Design review of a nanobody against a Bacillaceae STAS domain-containing protein

Target, a STAS domain-containing protein from Bacillaceae: MIYSFGEKEKERLILNPTIKINQFDGNQLFVIEGKLSYGRTQSIKEVLIEAIDHESPAYVFDLTELKAIDSTGMGLFVTFLKYIENEKQVHLIIQKGFIKELFHIAKLDQLFIISENIEDCKGESG

Starting nanobody, numbered sequentially along the chain: QVQLQESGGGLVQAGGSLRLSCTYSGQTSNILLMGWFRQAPGKERETVATIGRKGLTIQYADAVKGRFTISRDNAKDTVYLEMNSLKPEDTAVYYCASTDYASDVDEYENWGQGTQVTVSS

Modelled complex:
């Protein structure tokens, strides 16, 4: 029982939104996992905005491991645009499926470059 | 990948002040958060204070709020903990830590060796 609870606690750590930063092809990369929904976005928003490297030519969000998102979570990315230079592109890497459809329904493909594979970001920032 | 080195610990009388420093090096472009943690004998390690990469997002444990100040000087690649109005209960090994990862749990990947702070009554 205790051992199985420990395993469930590890899985539950993925359910809240998490953010990891890195670099990809000279661009700042943000990897977001878990659930990005109402009531779960405020603290990660503050950390994300503070983390912006304004020398980065473009920005990449790897959302391939994101478990859930709603309009509040999608709004985080629109808010991000307010904190960067208007000419810079923001790439969202979203696997084919329900979450990608939500971004399309919200017409966020008009604000972001949405791709299914992070490798699609190479060479486009130049 | 990130190397952390604490300094500034020592023995101080209750009511006194001490300033800890943590220099960081290595792959620092991926540091998202840094923090000070402490562990007293027989107790679990606890968060003291955390700070974002530009010094804007700051959190303190309730026990140190108003007495301790975390800050950073990015030109010197250094994070500080200014400790004022020290109490015997603040006696612990203090650790600097960093992470490229943020979640609801304070799990940090890179740790310094620790510096002893001893507050005598």

All structures and binding outcomes here are computed predictions, not measurements.

Trial 1 makes the mutations G55→K and L56→N in the nanobody's CDR2. Both original residues hydrogen-bond through their backbones to target E50, and L56 also lies against it. The pair is predicted to impair binding severely, so the starting design remains the template, the running best on which each trial builds. The variant has no reliable pose. Losing glycine's flexibility or leucine's packing could disturb the loop around E50.

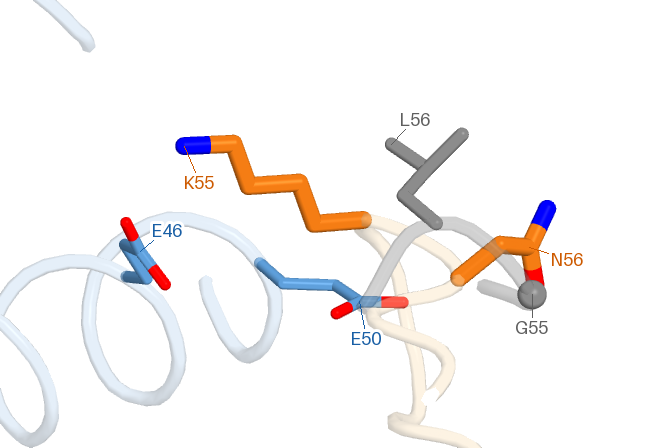
G55→K and L56→N overlaid on the earlier pose near E46 and E50, with old side chains gray, new ones orange and target residues blue. Here and below, any dashes link polar atoms that lie close in one sampled model; a bond that most other predictions lack is treated as absent in the text.

Trial 2 makes I31→N in CDR1, where the isoleucine only grazes target I21. The variant ranks far worse and cannot be placed with confidence. So slight a contact does not explain the loss; I31 may instead support the loop's own shape.

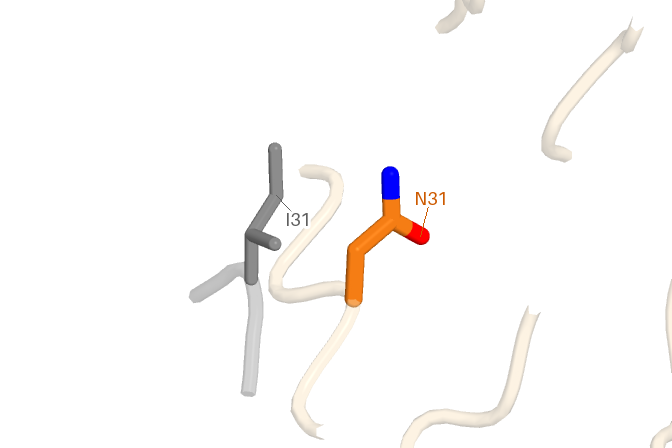
I31→N, with no target residue near enough to draw.

In trial 3, Y101→R replaces a CDR3 tyrosine that rests on target T18. This mutation is predicted to improve binding and enters the template. The arginine lies against target K20, bringing two positive charges close. Its long, flexible chain may pack well enough to offset the repulsion.

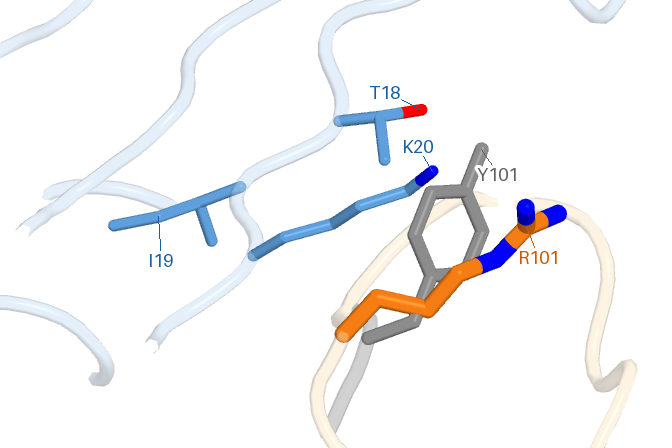
Y101→R beside target T18, I19 and K20.

Trial 4 makes R53→G in CDR2. The arginine packs against target A51, and its backbone hydrogen-bonds to target E50. Predicted binding is essentially unchanged, and the template keeps R53. Glycine retains the backbone bond but gives up A51, while a shift in pose brings nanobody L33 against target V47. The arginine side chain seems dispensable, perhaps because the new packing compensates.

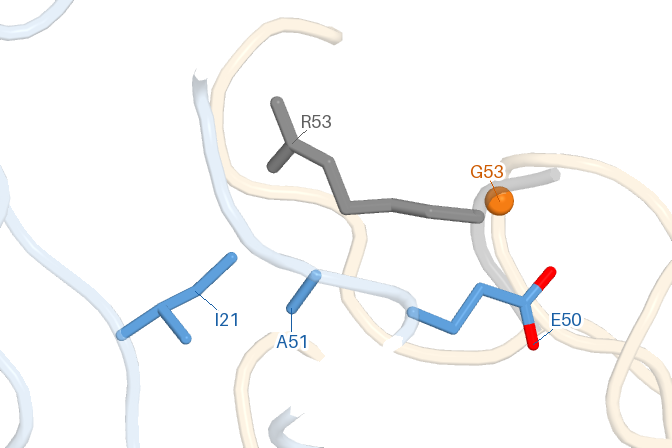
R53→G with target I21, E50 and A51.

Trial 5 combines R53→K, at the residue touching target E50 and A51, with R101→E, at the one lying against target K20. The result is a much poorer predicted binder, with no dependable pose. Glutamate might have been expected to pair with K20, but no benefit appears. It is the more drastic change, though this trial cannot separate the two.

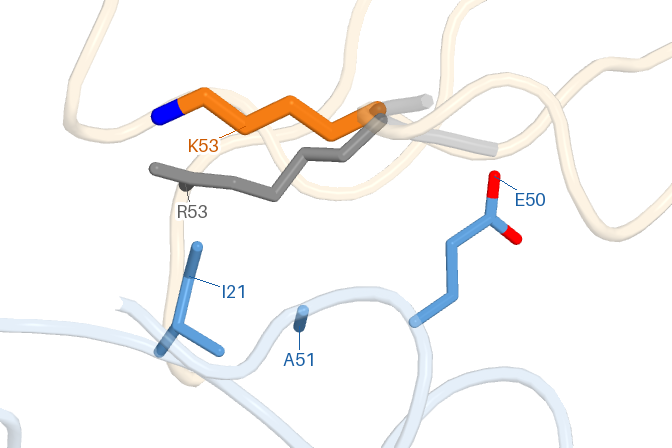
R53→K overlaid on the earlier pose near target I21, E50 and A51.

Trial 6 returns to I31→N, now with R101 present; the isoleucine still just brushes target I21. The predicted effect is again strongly negative, and the pose again uncertain. The repeat fits a structural role for this hydrophobic residue.

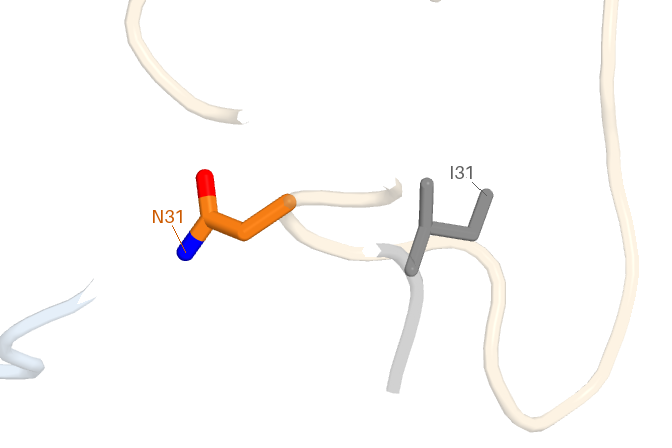
I31→N overlaid on the earlier pose, with no target residue close enough to show.

Trial 7 makes T57→V in CDR2, where threonine hydrogen-bonds to target E50 through both backbone and side chain. The variant ranks about level with the template and is not kept. Valine preserves the backbone bond and packs against target E46, V47 and E50, while nanobody R53 loses its bond to E50. Added packing plausibly balances the lost hydrogen bonding.

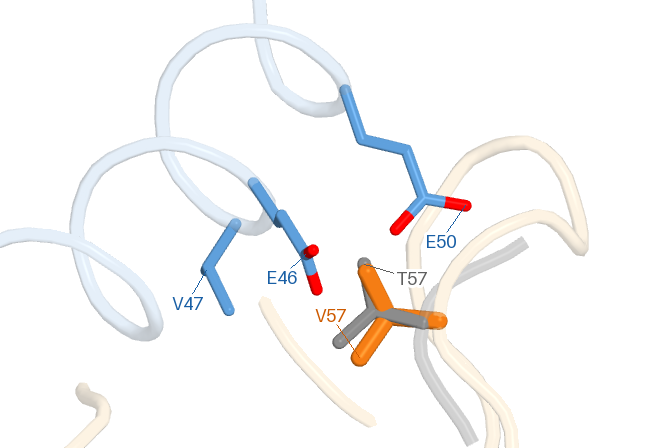
T57→V against target E46, V47 and E50.

Trial 8 pairs G52→R in CDR2 with A102→M in CDR3. G52 makes marginal contact with target E50, and A102 forms a backbone-to-backbone hydrogen bond with target I19. Together the mutations are predicted to diminish binding sharply. No trustworthy pose emerges. Both put a long side chain in place of a tiny residue, so crowding at either site is possible.

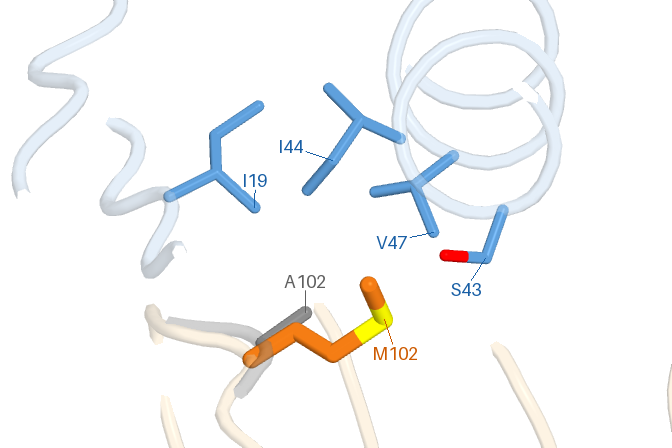
A102→M among target I19, S43, I44 and V47.

Trial 9 makes L32→W in CDR1 and D100→S in CDR3. The leucine sits against target I21 and V47, and the aspartate's backbone pairs with that of I21. This design ranks much worse and lacks a credible pose. Tryptophan may be too large for the hydrophobic patch, or serine may alter the CDR3 conformation.

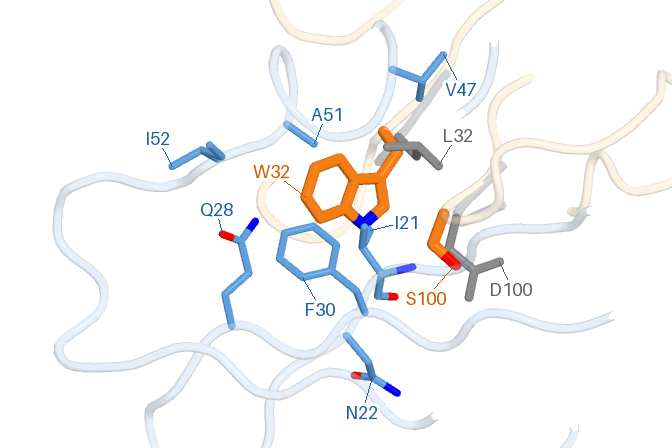
L32→W and D100→S overlaid on the earlier pose, with target residues including I21, N22, V47 and A51.

Trial 10 brings together N30→Q and G52→L. In CDR1, N30 skims target I21, N22 and Q23, while G52 is at the edge of contact with target E50. The predicted effect is large and negative. Q30 stays peripheral and L52 packs against target V47 and E50, but the pose moves: nanobody R53 and K54 lose their backbone bonds to E50, and R53 leaves A51. Bulk at 52 may push CDR2 out of place, which would also fit trial 8, although neither trial isolates it.

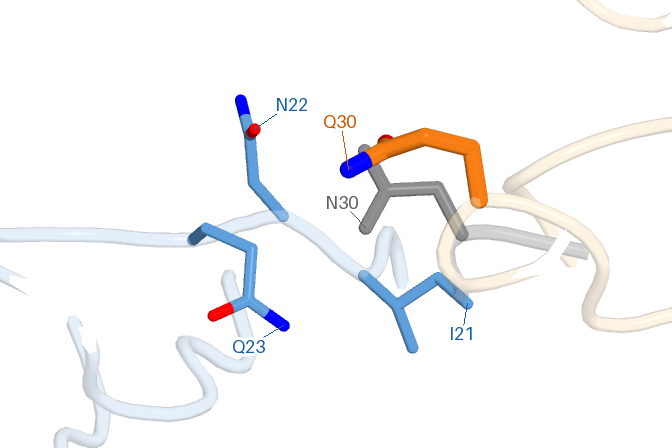
N30→Q near target I21, N22 and Q23, with the old binder overlaid on the new pose.

Trial 11 makes S29→G in CDR1 and E107→L in CDR3. The serine lightly touches target I21, and the glutamate has no stable target contact. Predicted binding hardly moves, so the template stands. In a shifted pose, G29 still grazes I21 and L107 reaches target F5 and E9. Nanobody N30 and A102 gain packing and K54 a hydrogen bond, but R53 and D100 lose their backbone bonds. The gains and losses appear to cancel.

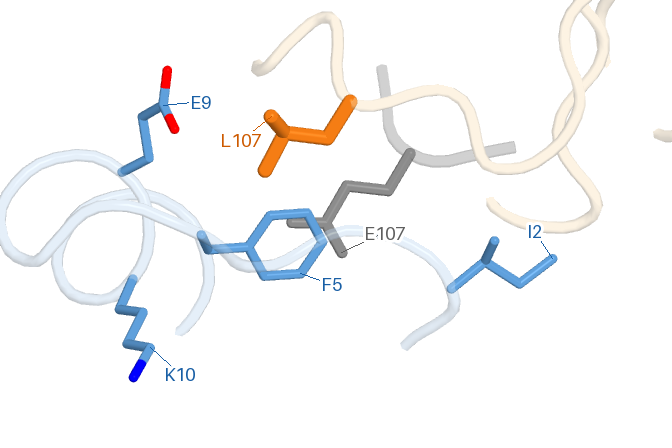
E107→L near target I2, F5, E9 and K10.

Trial 12 makes R53→L, replacing the arginine that bonds to target E50 and rests on A51. The leucine variant is a poorer predicted binder. It keeps both interactions, but the pose shifts, so that nanobody N30 and A102 gain packing while D104 loses its hydrogen bond to target N16. A branched hydrophobic group may be ill suited to a site beside acidic E50.

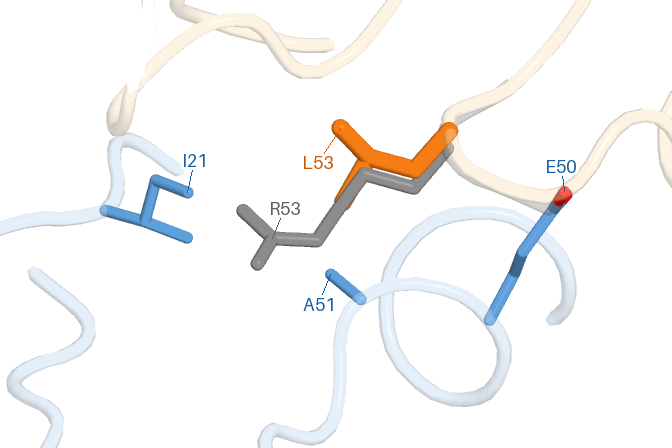
R53→L with target I21, E50 and A51.

Trial 13 puts R53→Y at the same site on target E50 and A51. Tyrosine is also predicted to impair binding. The contacts are preserved and so do not explain the drop. Since glycine is tolerated, adding uncharged bulk seems to cost more than removing the charge.

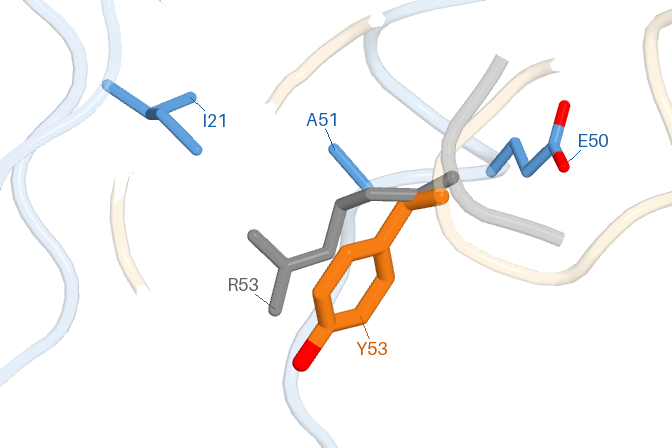
R53→Y with target I21, E50 and A51.

In trial 14, S103→W replaces a CDR3 serine lying against target T18. The design ranks far below the template. Tryptophan still touches T18, leaving no obvious cause in the contacts. Its large ring may fit poorly next to the backbone pairing at nanobody A102.

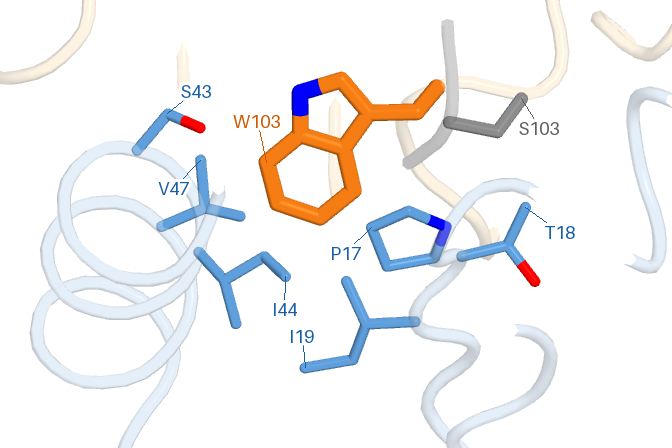
S103→W amid target residues including T18, I19, S43 and I44.

Trial 15 combines L32→A, at the leucine on target I21 and V47, with R53→K, at the arginine on target E50 and A51. The pair is predicted to boost binding, and both mutations join R101 in the template. K53 keeps the arginine's contacts, while A32 retains only I21. The pose adjusts so that nanobody L33 packs against V47, and N30 lies on I21 and hydrogen-bonds to target Q23, though D104 loses its bond to N16. A smaller residue at 32 may let CDR1 settle closer, but the gain cannot be assigned to either mutation alone.

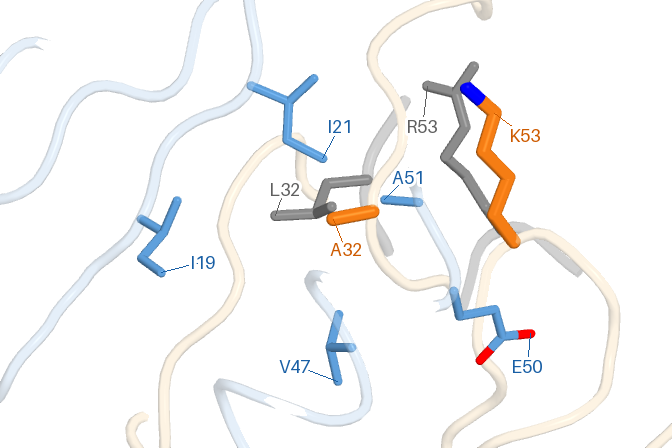
L32→A and R53→K with target I19, I21, V47, E50 and A51.

Trial 16 makes T57→H and E107→G. The threonine bonds to target E50 by side chain and backbone, and the glutamate now brushes target L13. The predicted effect is negative. H57 keeps only the backbone bond, without the packing valine offered, and G107 has no lasting contact. Nanobody S103 gains target I44, but R101 leaves T18 and V105 leaves L13 and N16. Weaker contact with E50 and a loosened CDR3 could each contribute.

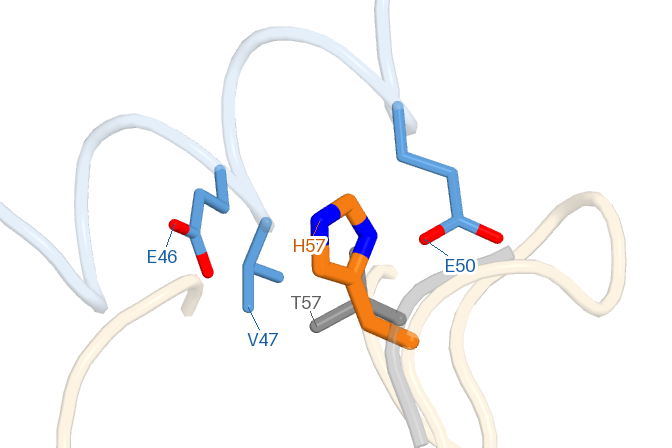
T57→H near target E46, V47 and E50.

Trial 17 makes L33→I in CDR1, where the leucine packs against target V47. This conservative swap is predicted to diminish binding greatly. Isoleucine still meets V47, and nanobody A102 gains packing on target I19, yet R101 loses T18, D104 its hydrogen bond to S43, and V105 its contact with L13. Branching closer to the backbone may displace CDR3.

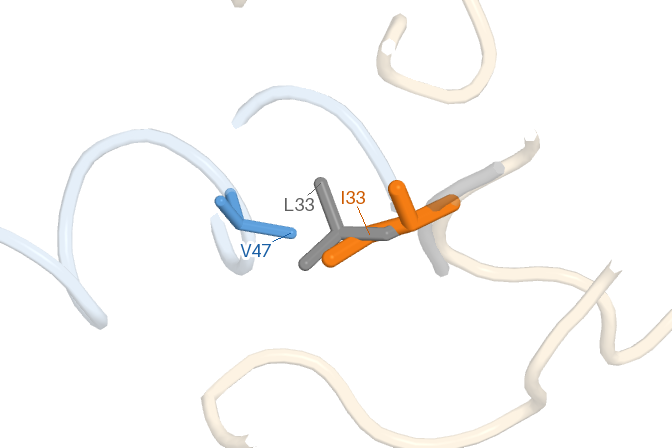
L33→I against target V47.

Trial 18 combines G55→N with T57→V, changing two residues that hydrogen-bond to target E50. The variant is a far poorer predicted binder and has no convincing pose. Because T57→V alone was neutral on an earlier template, suspicion falls on losing G55, as trial 1 also allows. The loop may need a backbone shape that glycine adopts most easily.

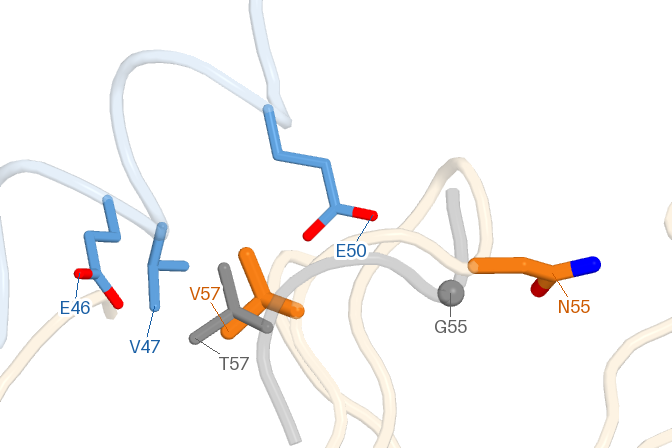
G55→N and T57→V near target E46, V47 and E50.

The best design is the one from trial 15, carrying L32→A, R53→K and Y101→R. It ranks far better than the starting nanobody, and its predicted interface is of moderate confidence.

Final nanobody: QVQLQESGGGLVQAGGSLRLSCTYSGQTSNIALMGWFRQAPGKERETVATIGKKGLTIQYADAVKGRFTISRDNAKDTVYLEMNSLKPEDTAVYYCASTDRASDVDEYENWGQGTQVTVSS

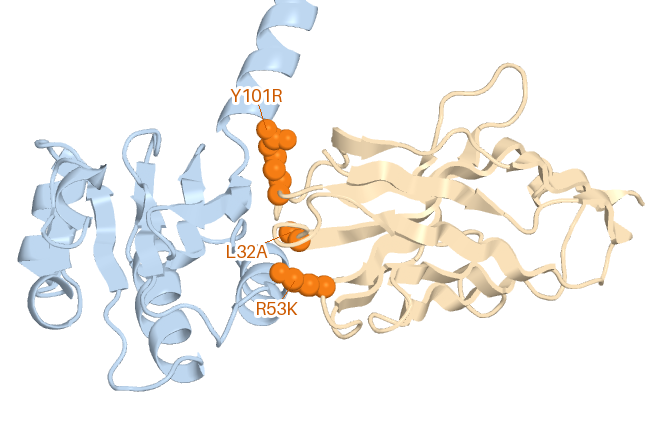
The final complex, with the target pale blue, the nanobody pale orange and the side chains that differ from the start as orange spheres.

The predictions favor a binder that surrounds target E50 with backbone hydrogen bonds from CDR2 residues 53 to 57. They favor keeping glycine at 52 and 55, although those positions were only changed in pairs. Nanobody position 53 accepts lysine, arginine or glycine, whereas leucine and tyrosine rank worse. At 57, threonine's hydrogen bond and valine's packing serve about equally.

Against the target's hydrophobic I21 and V47, the favored CDR1 has alanine at 32, adopted together with K53, and leucine rather than isoleucine at 33. N30 supplies a hydrogen bond to target Q23, and I31 is best retained despite its slight contact.

Along the target strand, nanobody D100 and A102 pair their backbones with I21 and I19, while D104 bonds to target S43 and V105 covers L13 and N16. Arginine is preferred over tyrosine at 101 despite the nearby target K20. Beyond that, the predictions mainly argue against enlarging the closely fitted residues: tryptophan at 103 is strongly disfavored, and every variant with added bulk at 32, 52, 55 or 102 also ranks far worse.